# Reshaping a nanobody against an Acidilobus plasmid stabilization protein

The target is a plasmid stabilization protein from Acidilobus, or possibly one domain of it.

Target sequence: MSAYKHEAVVRESFEKTFRKLEDEVKERVRKRVEELLQGQAFWKPLRGPLRGLKATRVGKWRIIFSDKKPCVIDLLYLSPRETAYERL

Starting nanobody, numbered sequentially along the chain: QVQLQESGGGLVQAGGSLRLSCAASEHLSSGWAMGWFRQAPGKEREFVAAIRWGSGRTYYADSVKGRFTISRDNAKRTQYLQMSSLKPEDTAVYYCAALFLSLNPGDPSSADYWGQGTQVTVSS

Structure prediction before any mutation:
């Protein structure tokens, strides 16, 4: 079974956060995005206000994305892990 | 981690042509763009051209539109800059760049990896 390729679409907030990361963290985020584009990343669906979106973790960070459009991974947010938002 | 190898620079008379090549050490996904920036002595590095690796969408600085063409060969992990109608003002060191998740591939601050540069000299 061959890997499925997706197109990446990036939102401004994602890019701005990504560009400010330390090089080691940038590399890990990049590799996780590559895994998403090939359909090989582990992810979890989000609940509550972010219902319909998905997340995958990279250390303390989460990549929040949408794959609703065929063959597109829409990279919305790169956010630090926070327990406070889960109490909503 | 991505290494970039430029080739094809040299000396050419005004009105002439050159083809620059840049090979990447790894396969590039659709998250990447590759491009060219150039720097003349005493000037800041400026955008020339870029290509989205997935879609093949191209971008050009106004100063090179109609004269330069960027292309890619996915199988060879190589991008090419065909330069035609060269002018003395095109004289510079040309740098290959690889840009991951860049909204504006014309912004050198969004480049993740750079080649070492190749000199292009256009004599009058």
């Amino acid at each position: 079974m061959s890997a499925y390729k997706h197109e990446a679409v990036v939102r401004e907030s994602f890019e701005k956060t990504f560009r400010k990361l330390e090089d080691e963290v940038k590399e890990r985020v990049r590799k996780r995005v590559e895994e998403l584009l090939q359909g090989q990343a582990f992810w979890k669906p989000l609940r509550g206000p972010l219902r319909g979106l998905k997340a995958t973790r990279v250390g303390k960070w989460r990549i929040i994305f949408s794959d609703k459009k065929p063959c597109v991974i829409d990279l919305l947010y790169l956010s630090p892990r926070e327990t406070a938002y889960e109490r909503l | 981690q991505v290494q970039l190898q430029e080739s094809g620079g040299g000396l050419v008379q005004a009105g002439g042509s050159l083809r620059l090549s840049c090979a990447a050490s790894e396969h590039l996904s659709s998250g990447w763009a590759m491009g060219w920036f150039r720097q003349a002595p005493g000037k800041e590095r400026e955008f020339v051209a870029a290509i989205r690796w997935g879609s093949g969408r191209t971008y050009y600085a106004d100063s090179v539109k109609g004269r330069f063409t960027i292309s890619r060969d996915n199988a060879k992990r190589t991008q090419y800059l065909q330069m035609s109608s060269l002018k003395p003002e095109d004289t510079a060191v040309y740098y290959c760049a690889a840009l991951f998740l860049s909204l504006n591939p014309g912004d050198p601050s969004s480049a993740d990896y750079w080649g070492q540069g190749t000199q292009v000299t256009v004599s009058s």

All structures and outcomes described here were predicted by computer, and none was measured.

## CDR3 and the target's helices

The first step, Y113R, replaced a CDR3 tyrosine that hydrogen-bonded to target Arg30. The modelled interface improved, and this became the working design. Arg113 formed a salt bridge with target Glu27, which apparently outweighed the nearby positive charge of Arg30.

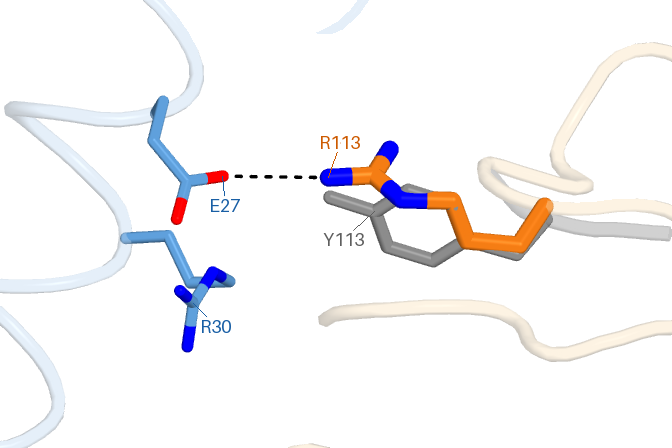
Y113R with target Glu27 and Arg30; close-ups show the old side chain in gray, the new one in orange and target residues in blue. Only one of the repeated predictions is pictured each time, with dashes for its possible hydrogen bonds; some don't hold up in repeat predictions, and the text doesn't count them.

Next came L99I+L101G+L103R+S110E, all in CDR3. Leu101 lay against target Val10, Phe14, Val33 and Leu75, while Leu103 touched Val10, Glu12 and Glu15 and hydrogen-bonded to Glu15 through its backbone. Ser110 grazed the target's Glu15 and Arg19, and Leu99 had no steady partner. Predicted binding was far weaker, with no reliable placement of the nanobody. Stripping Leu101 of its hydrophobic side chain is a plausible cause, though the mutations cannot be judged separately.

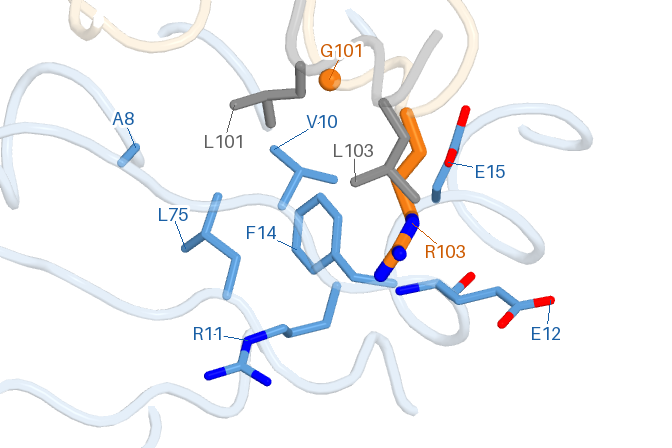
L103R and L101G with target residues including Val10, Glu12, Phe14 and Glu15.

G31K+L101Y+L103F+S110D changed the same three contacting positions, plus CDR1 Gly31, which brushed target Leu37. The modelled interface deteriorated sharply, leaving the binding mode uncertain. Two aromatic rings may have been too bulky for space that had suited leucines.

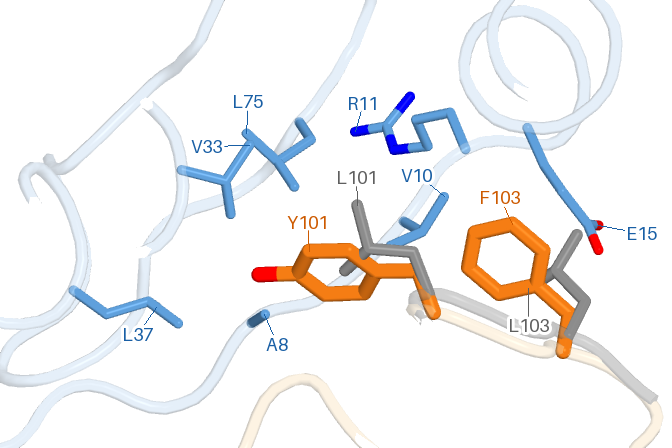
L101Y and L103F laid onto the earlier design's pose, with target residues including Val10, Glu15, Val33 and Leu75.

S110I changed only the serine at the margin of target Glu15 and Arg19. It was predicted to be deleterious. Ile110 did rest against Arg19, but a branched hydrocarbon probably suits these charged surroundings less than a small hydroxyl does.

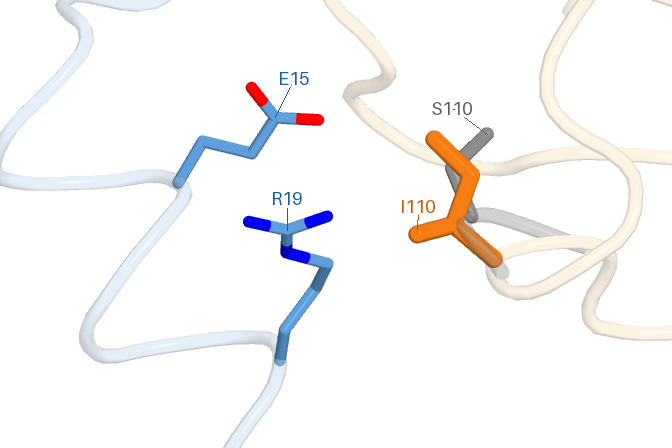
S110I with target Glu15 and Arg19.

## CDR1, CDR2 and the N-terminal strand

In CDR1, S30G removed a serine that hydrogen-bonded to the backbone of target His6. Predicted binding was stronger, and Gly30 joined Arg113 in the working design. The glycine made a backbone-to-backbone hydrogen bond with target Ala8, and CDR2 Ser55 gained a bond to Glu7. Meanwhile, Arg113 lost its salt bridge and Leu103 its packing against Glu15. Glycine's small size and flexibility probably let the loop approach the strand more closely.

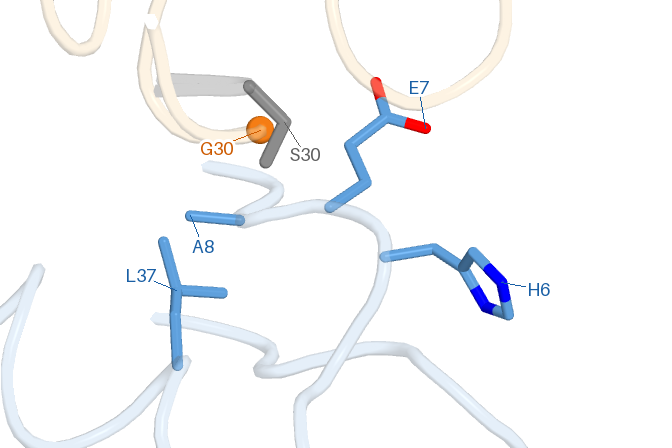
S30G with target His6, Glu7, Ala8 and Leu37.

S55D then replaced the serine bonded to target Glu7. The modelled interface deteriorated. Asp55 set one carboxylate beside another, and the likely repulsion seems to have outweighed a new salt bridge from binder Arg52 to Glu7. Leu103 regained its packing against target Glu15, but Leu101 lost touch with Val33.

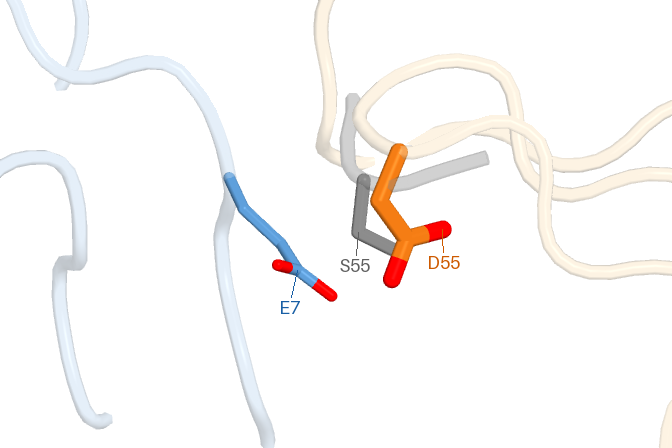
S55D with target Glu7.

## The hydrophobic patch and its neighbours

G54Y+F100M+S102G+L103F altered Phe100, which sat against target Phe18, Arg30 and Val33, and Leu103, still touching Val10 and Glu12 and bonded to Glu15. Gly54 only skimmed the target's His6, and Ser102 its Val10 and Glu15. The set was predicted to be strongly deleterious, and no dependable complex emerged. Losing the ring at position 100 may have contributed, as may the bulk added elsewhere.

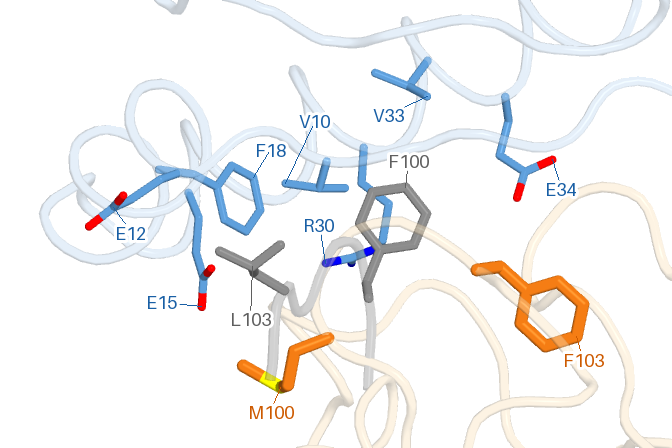
F100M and L103F with target residues including Glu12, Glu15, Phe18 and Arg30.

G30R+L101Y+S102H+S110A replaced the glycine bonded to target Ala8, the leucine against Phe14, Val33 and Leu75, and two peripheral serines. Predicted binding was much weaker, and the nanobody could not be placed with confidence. Crowding at position 30 or 101 could account for this.

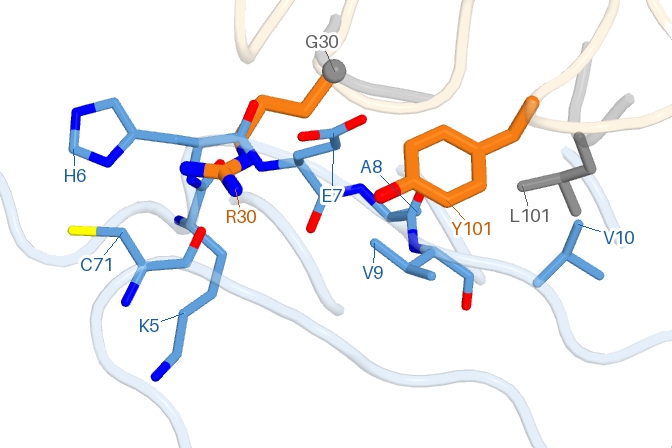
L101Y and G30R laid onto the earlier design's pose, with target residues including His6, Glu7, Ala8 and Val10.

L101N changed only the leucine facing target Phe14, Val33 and Leu75. The modelled interface deteriorated severely, with no trustworthy pose remaining. Asparagine is close to leucine in size, but its amide needs hydrogen-bond partners that these hydrocarbon side chains cannot supply. Leu101 therefore appears to be a hydrophobic anchor.

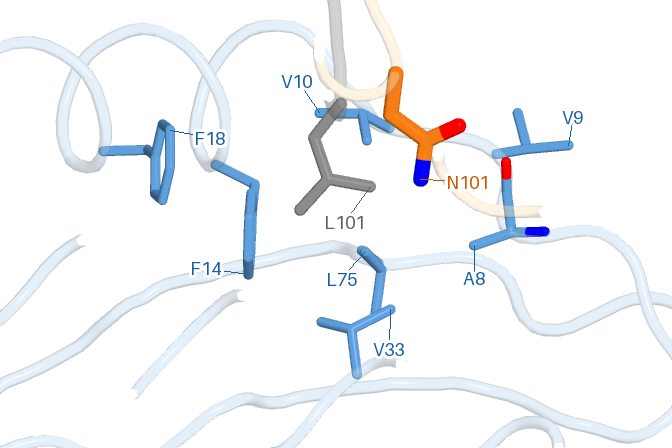
L101N with target residues including Val10, Phe14, Phe18, Val33 and Leu75.

L103A shortened the other leucine, which touched target Val10 and Glu12 and bonded through its backbone to Glu15. This was predicted to be neutral and was not adopted. Ala103 kept those interactions, and binder Ser110 gained a backbone hydrogen bond to Arg19. Most of this leucine's side chain thus seems dispensable.

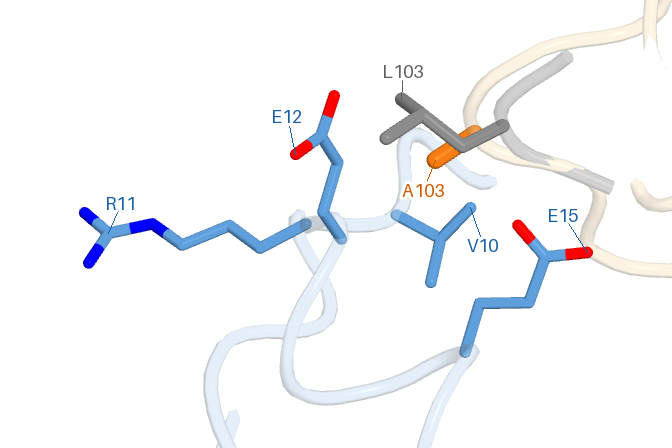
L103A with target Val10, Arg11, Glu12 and Glu15.

## CDR1 beside His6 and Ala8

G30L put a side chain on the glycine whose backbone paired with target Ala8. Predicted binding was far weaker. Leu30 leaned on target His6, but the bond to Ala8 vanished, as did the one from Ser55 to Glu7. Binder Ser29 packed against Glu34 and Arg113 recovered its salt bridge, evidently without compensating. The leucine probably held the loop away from the strand.

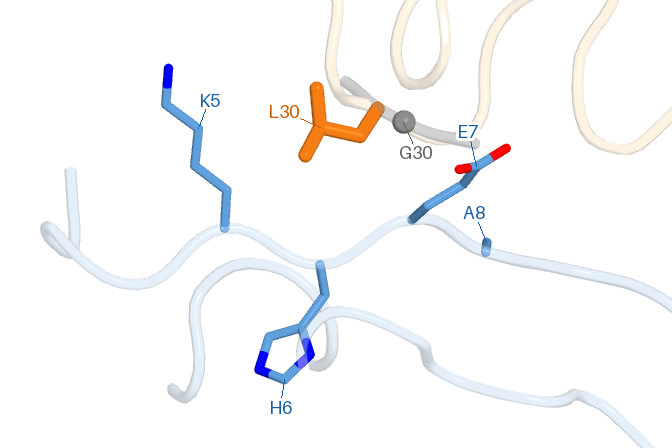
G30L with target Lys5, His6, Glu7 and Ala8.

## CDR3 between Glu15 and Glu34

F100Y+L103A+P108L+S109N combined changes to the ring against target Phe18, Arg30 and Val33 and to the leucine beside Val10 and Glu12. Pro108 had no steady contact, and Ser109 just reached target Arg19. The modelled interface improved, and all four mutations entered the working design.

Tyr100 lay against the target's Phe18, Arg30 and Glu34, hydrogen-bonded to Glu34 and the backbone of Arg30, and used its own backbone to bond to Arg19. Binder Ser110 gained bonds to Glu15 and Arg19, while Trp32 lost its contacts with Arg30 and Glu34. Tyrosine is a plausible source of the gain, since it adds a hydroxyl while keeping the ring. L103A alone had been neutral, and Leu108 and Asn109 made little or no contact, but no variant isolated F100Y.

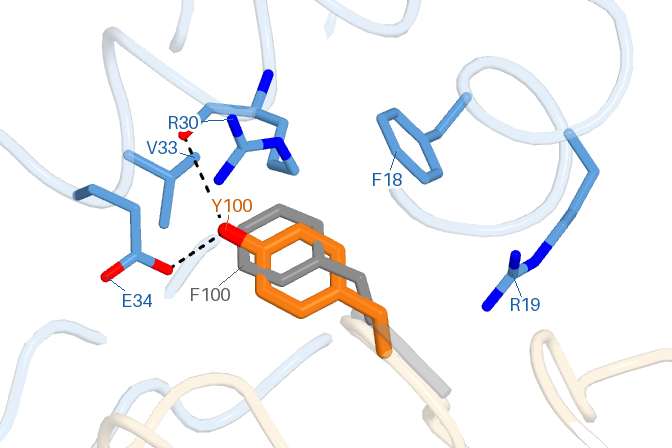
F100Y with target Phe18, Arg19, Arg30, Val33 and Glu34.

L99M exchanged a CDR3 residue that had no lasting contact with the target. Predicted binding was essentially unchanged, so leucine stayed. Met99 found no partner either.

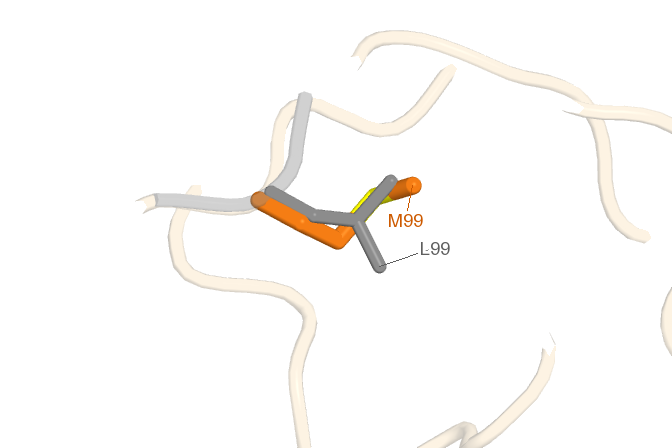
L99M, with no target residue close enough to be drawn.

A103D replaced the alanine that touched target Glu12 and bonded through its backbone to Glu15. The mutation was predicted to be deleterious. Asp103 preserved both interactions but brought a negative charge close to the two glutamates. A position that accepted either leucine or alanine was thus probably sensitive to charge repulsion.

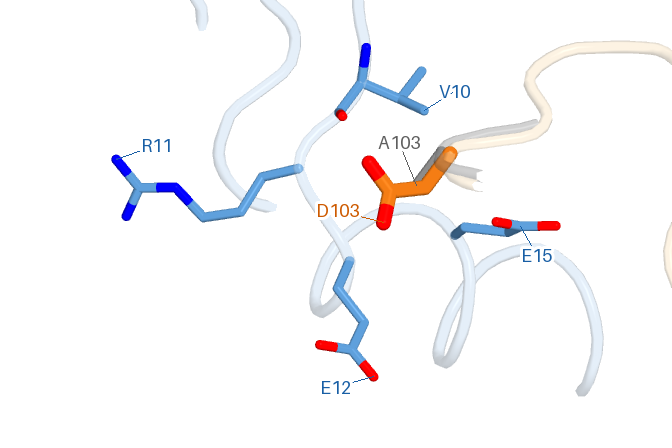
A103D with target Val10, Arg11, Glu12 and Glu15.

Y100F+L101F+S102L+S110A removed the hydroxyls of Tyr100, bonded to target Arg30 and Glu34, and Ser110, bonded to Glu15. It also enlarged Leu101, now against Val10, Phe18, Val33 and Leu75, and the lightly engaged Ser102. The modelled interface deteriorated greatly. Phe101 reached further, to target Phe14, Val29 and Arg30, and binder Asp112 formed a salt bridge with Arg30, though Arg113 also approached that positive charge. The hydrogen bonds from position 100 disappeared, along with the one from position 110 to Glu15. Broader hydrophobic contact apparently did not make up for them, although no single mutation can be blamed.

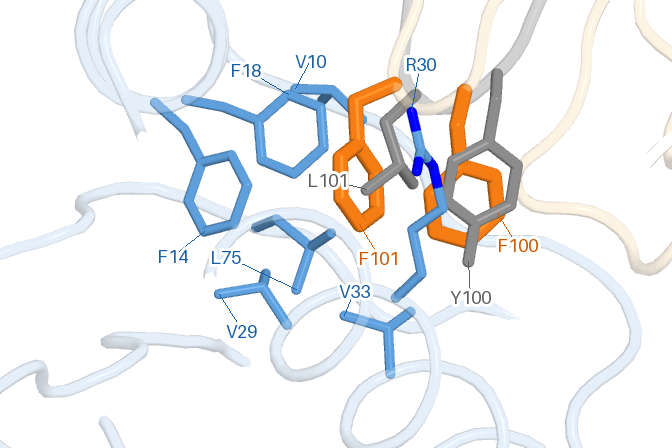
L101F and Y100F with target residues including Phe14, Phe18, Arg30 and Val33.

## Where the loops meet near Glu34

S29R+S55N+Y100L+S102F involved all three CDRs. Ser29 and Tyr100 both hydrogen-bonded to target Glu34, Ser55 bonded to Glu7, and Ser102 brushed Val10, Glu15 and Arg19. Predicted binding was far weaker, with no well-defined arrangement of the two proteins. Leucine offers neither tyrosine's ring nor its hydroxyl, which may be part of the reason.

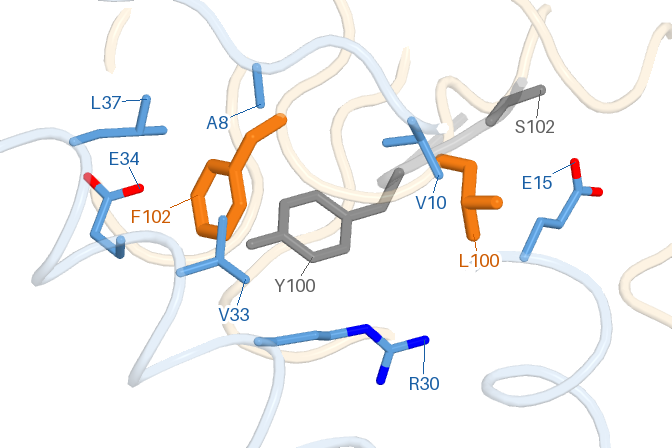
Y100L and S102F with target residues including Val10, Glu15, Arg30 and Glu34.

S29I+G30M+Y100P+S102A again replaced both partners of target Glu34 and the marginal Ser102, together with the glycine paired with Ala8. This combination was predicted to be highly deleterious and gave no credible pose. Methionine may obstruct the strand as leucine seemed to, and proline lacks both a hydroxyl and a backbone NH.

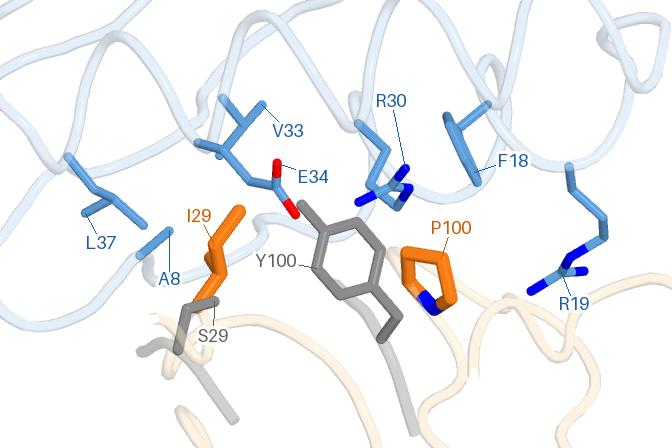
Y100P and S29I with target residues including Phe18, Arg19, Arg30 and Glu34.

S29T+Y100T+L101Y+S110E changed the two residues bonded to target Glu34, the leucine in the hydrophobic patch and the serine bonded to Glu15 and Arg19. The modelled interface deteriorated drastically, and the nanobody's position became uncertain. Threonine may be too short to substitute for Tyr100, and Glu110 could be repelled by Glu15, but neither idea was tested alone.

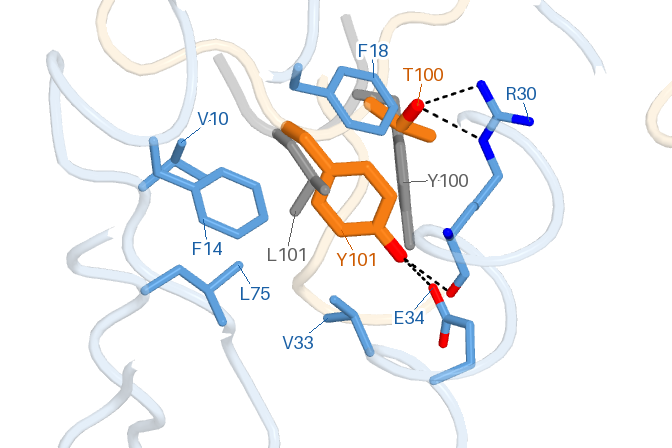
L101Y and Y100T with target residues including Phe14, Phe18, Val33 and Glu34.

## The base of CDR3

R113Y restored the original tyrosine at a position where arginine no longer had a steady target contact. The reversion was predicted to be neutral, and Arg113 was retained. Tyr113 made no steady contact either, suggesting that arginine's early advantage had faded as the interface shifted.

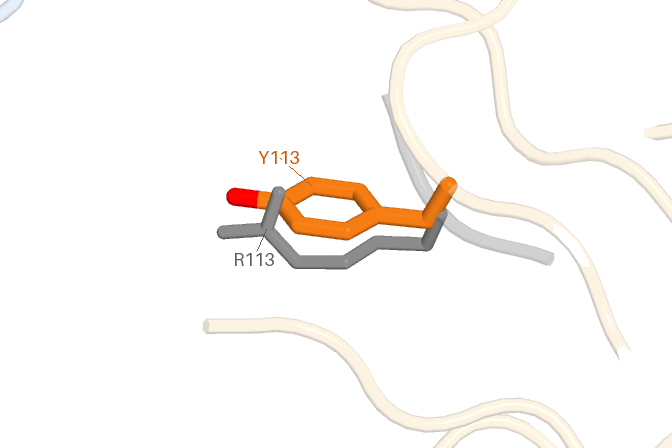
R113Y, with no target residue close enough to be drawn.

## What this target wants from a binder

The best design carried S30G+F100Y+L103A+P108L+S109N+Y113R. Its interface was modelled with confidence, and its predicted binding was far stronger than that of the starting nanobody.

Final sequence: QVQLQESGGGLVQAGGSLRLSCAASEHLSGGWAMGWFRQAPGKEREFVAAIRWGSGRTYYADSVKGRFTISRDNAKRTQYLQMSSLKPEDTAVYYCAALYLSANPGDLNSADRWGQGTQVTVSS

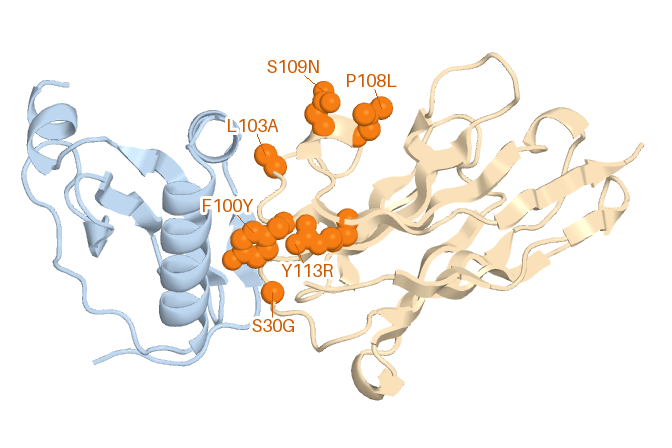
The final complex, with the target in pale blue, the binder in pale orange and side chains that differ from the start as orange spheres.

The predictions favor a hydrophobic anchor surrounded by hydrogen bonds. At the center, they favor leucine at binder position 101, against target Val10, Phe18, Val33 and Leu75. Beside it, they favor tyrosine at 100, packing against Phe18 and bonding to Arg30 and Glu34, though it was adopted only in combination.

Around that core, the favored side chains are small: glycine at 30 for backbone pairing with target Ala8, and serines at 29, 55 and 110 for Glu34, Glu7 and Glu15, respectively. Alanine suffices at 103, where the backbone bonds to Glu15. Binder Asp112 adds a salt bridge to target Arg19, although its contribution was never tested.

The predictions argue against a polar residue at 101, bulk at 30, a branched hydrophobic residue at 110, and negative charge at 55 or 103, where the target presents glutamates of its own.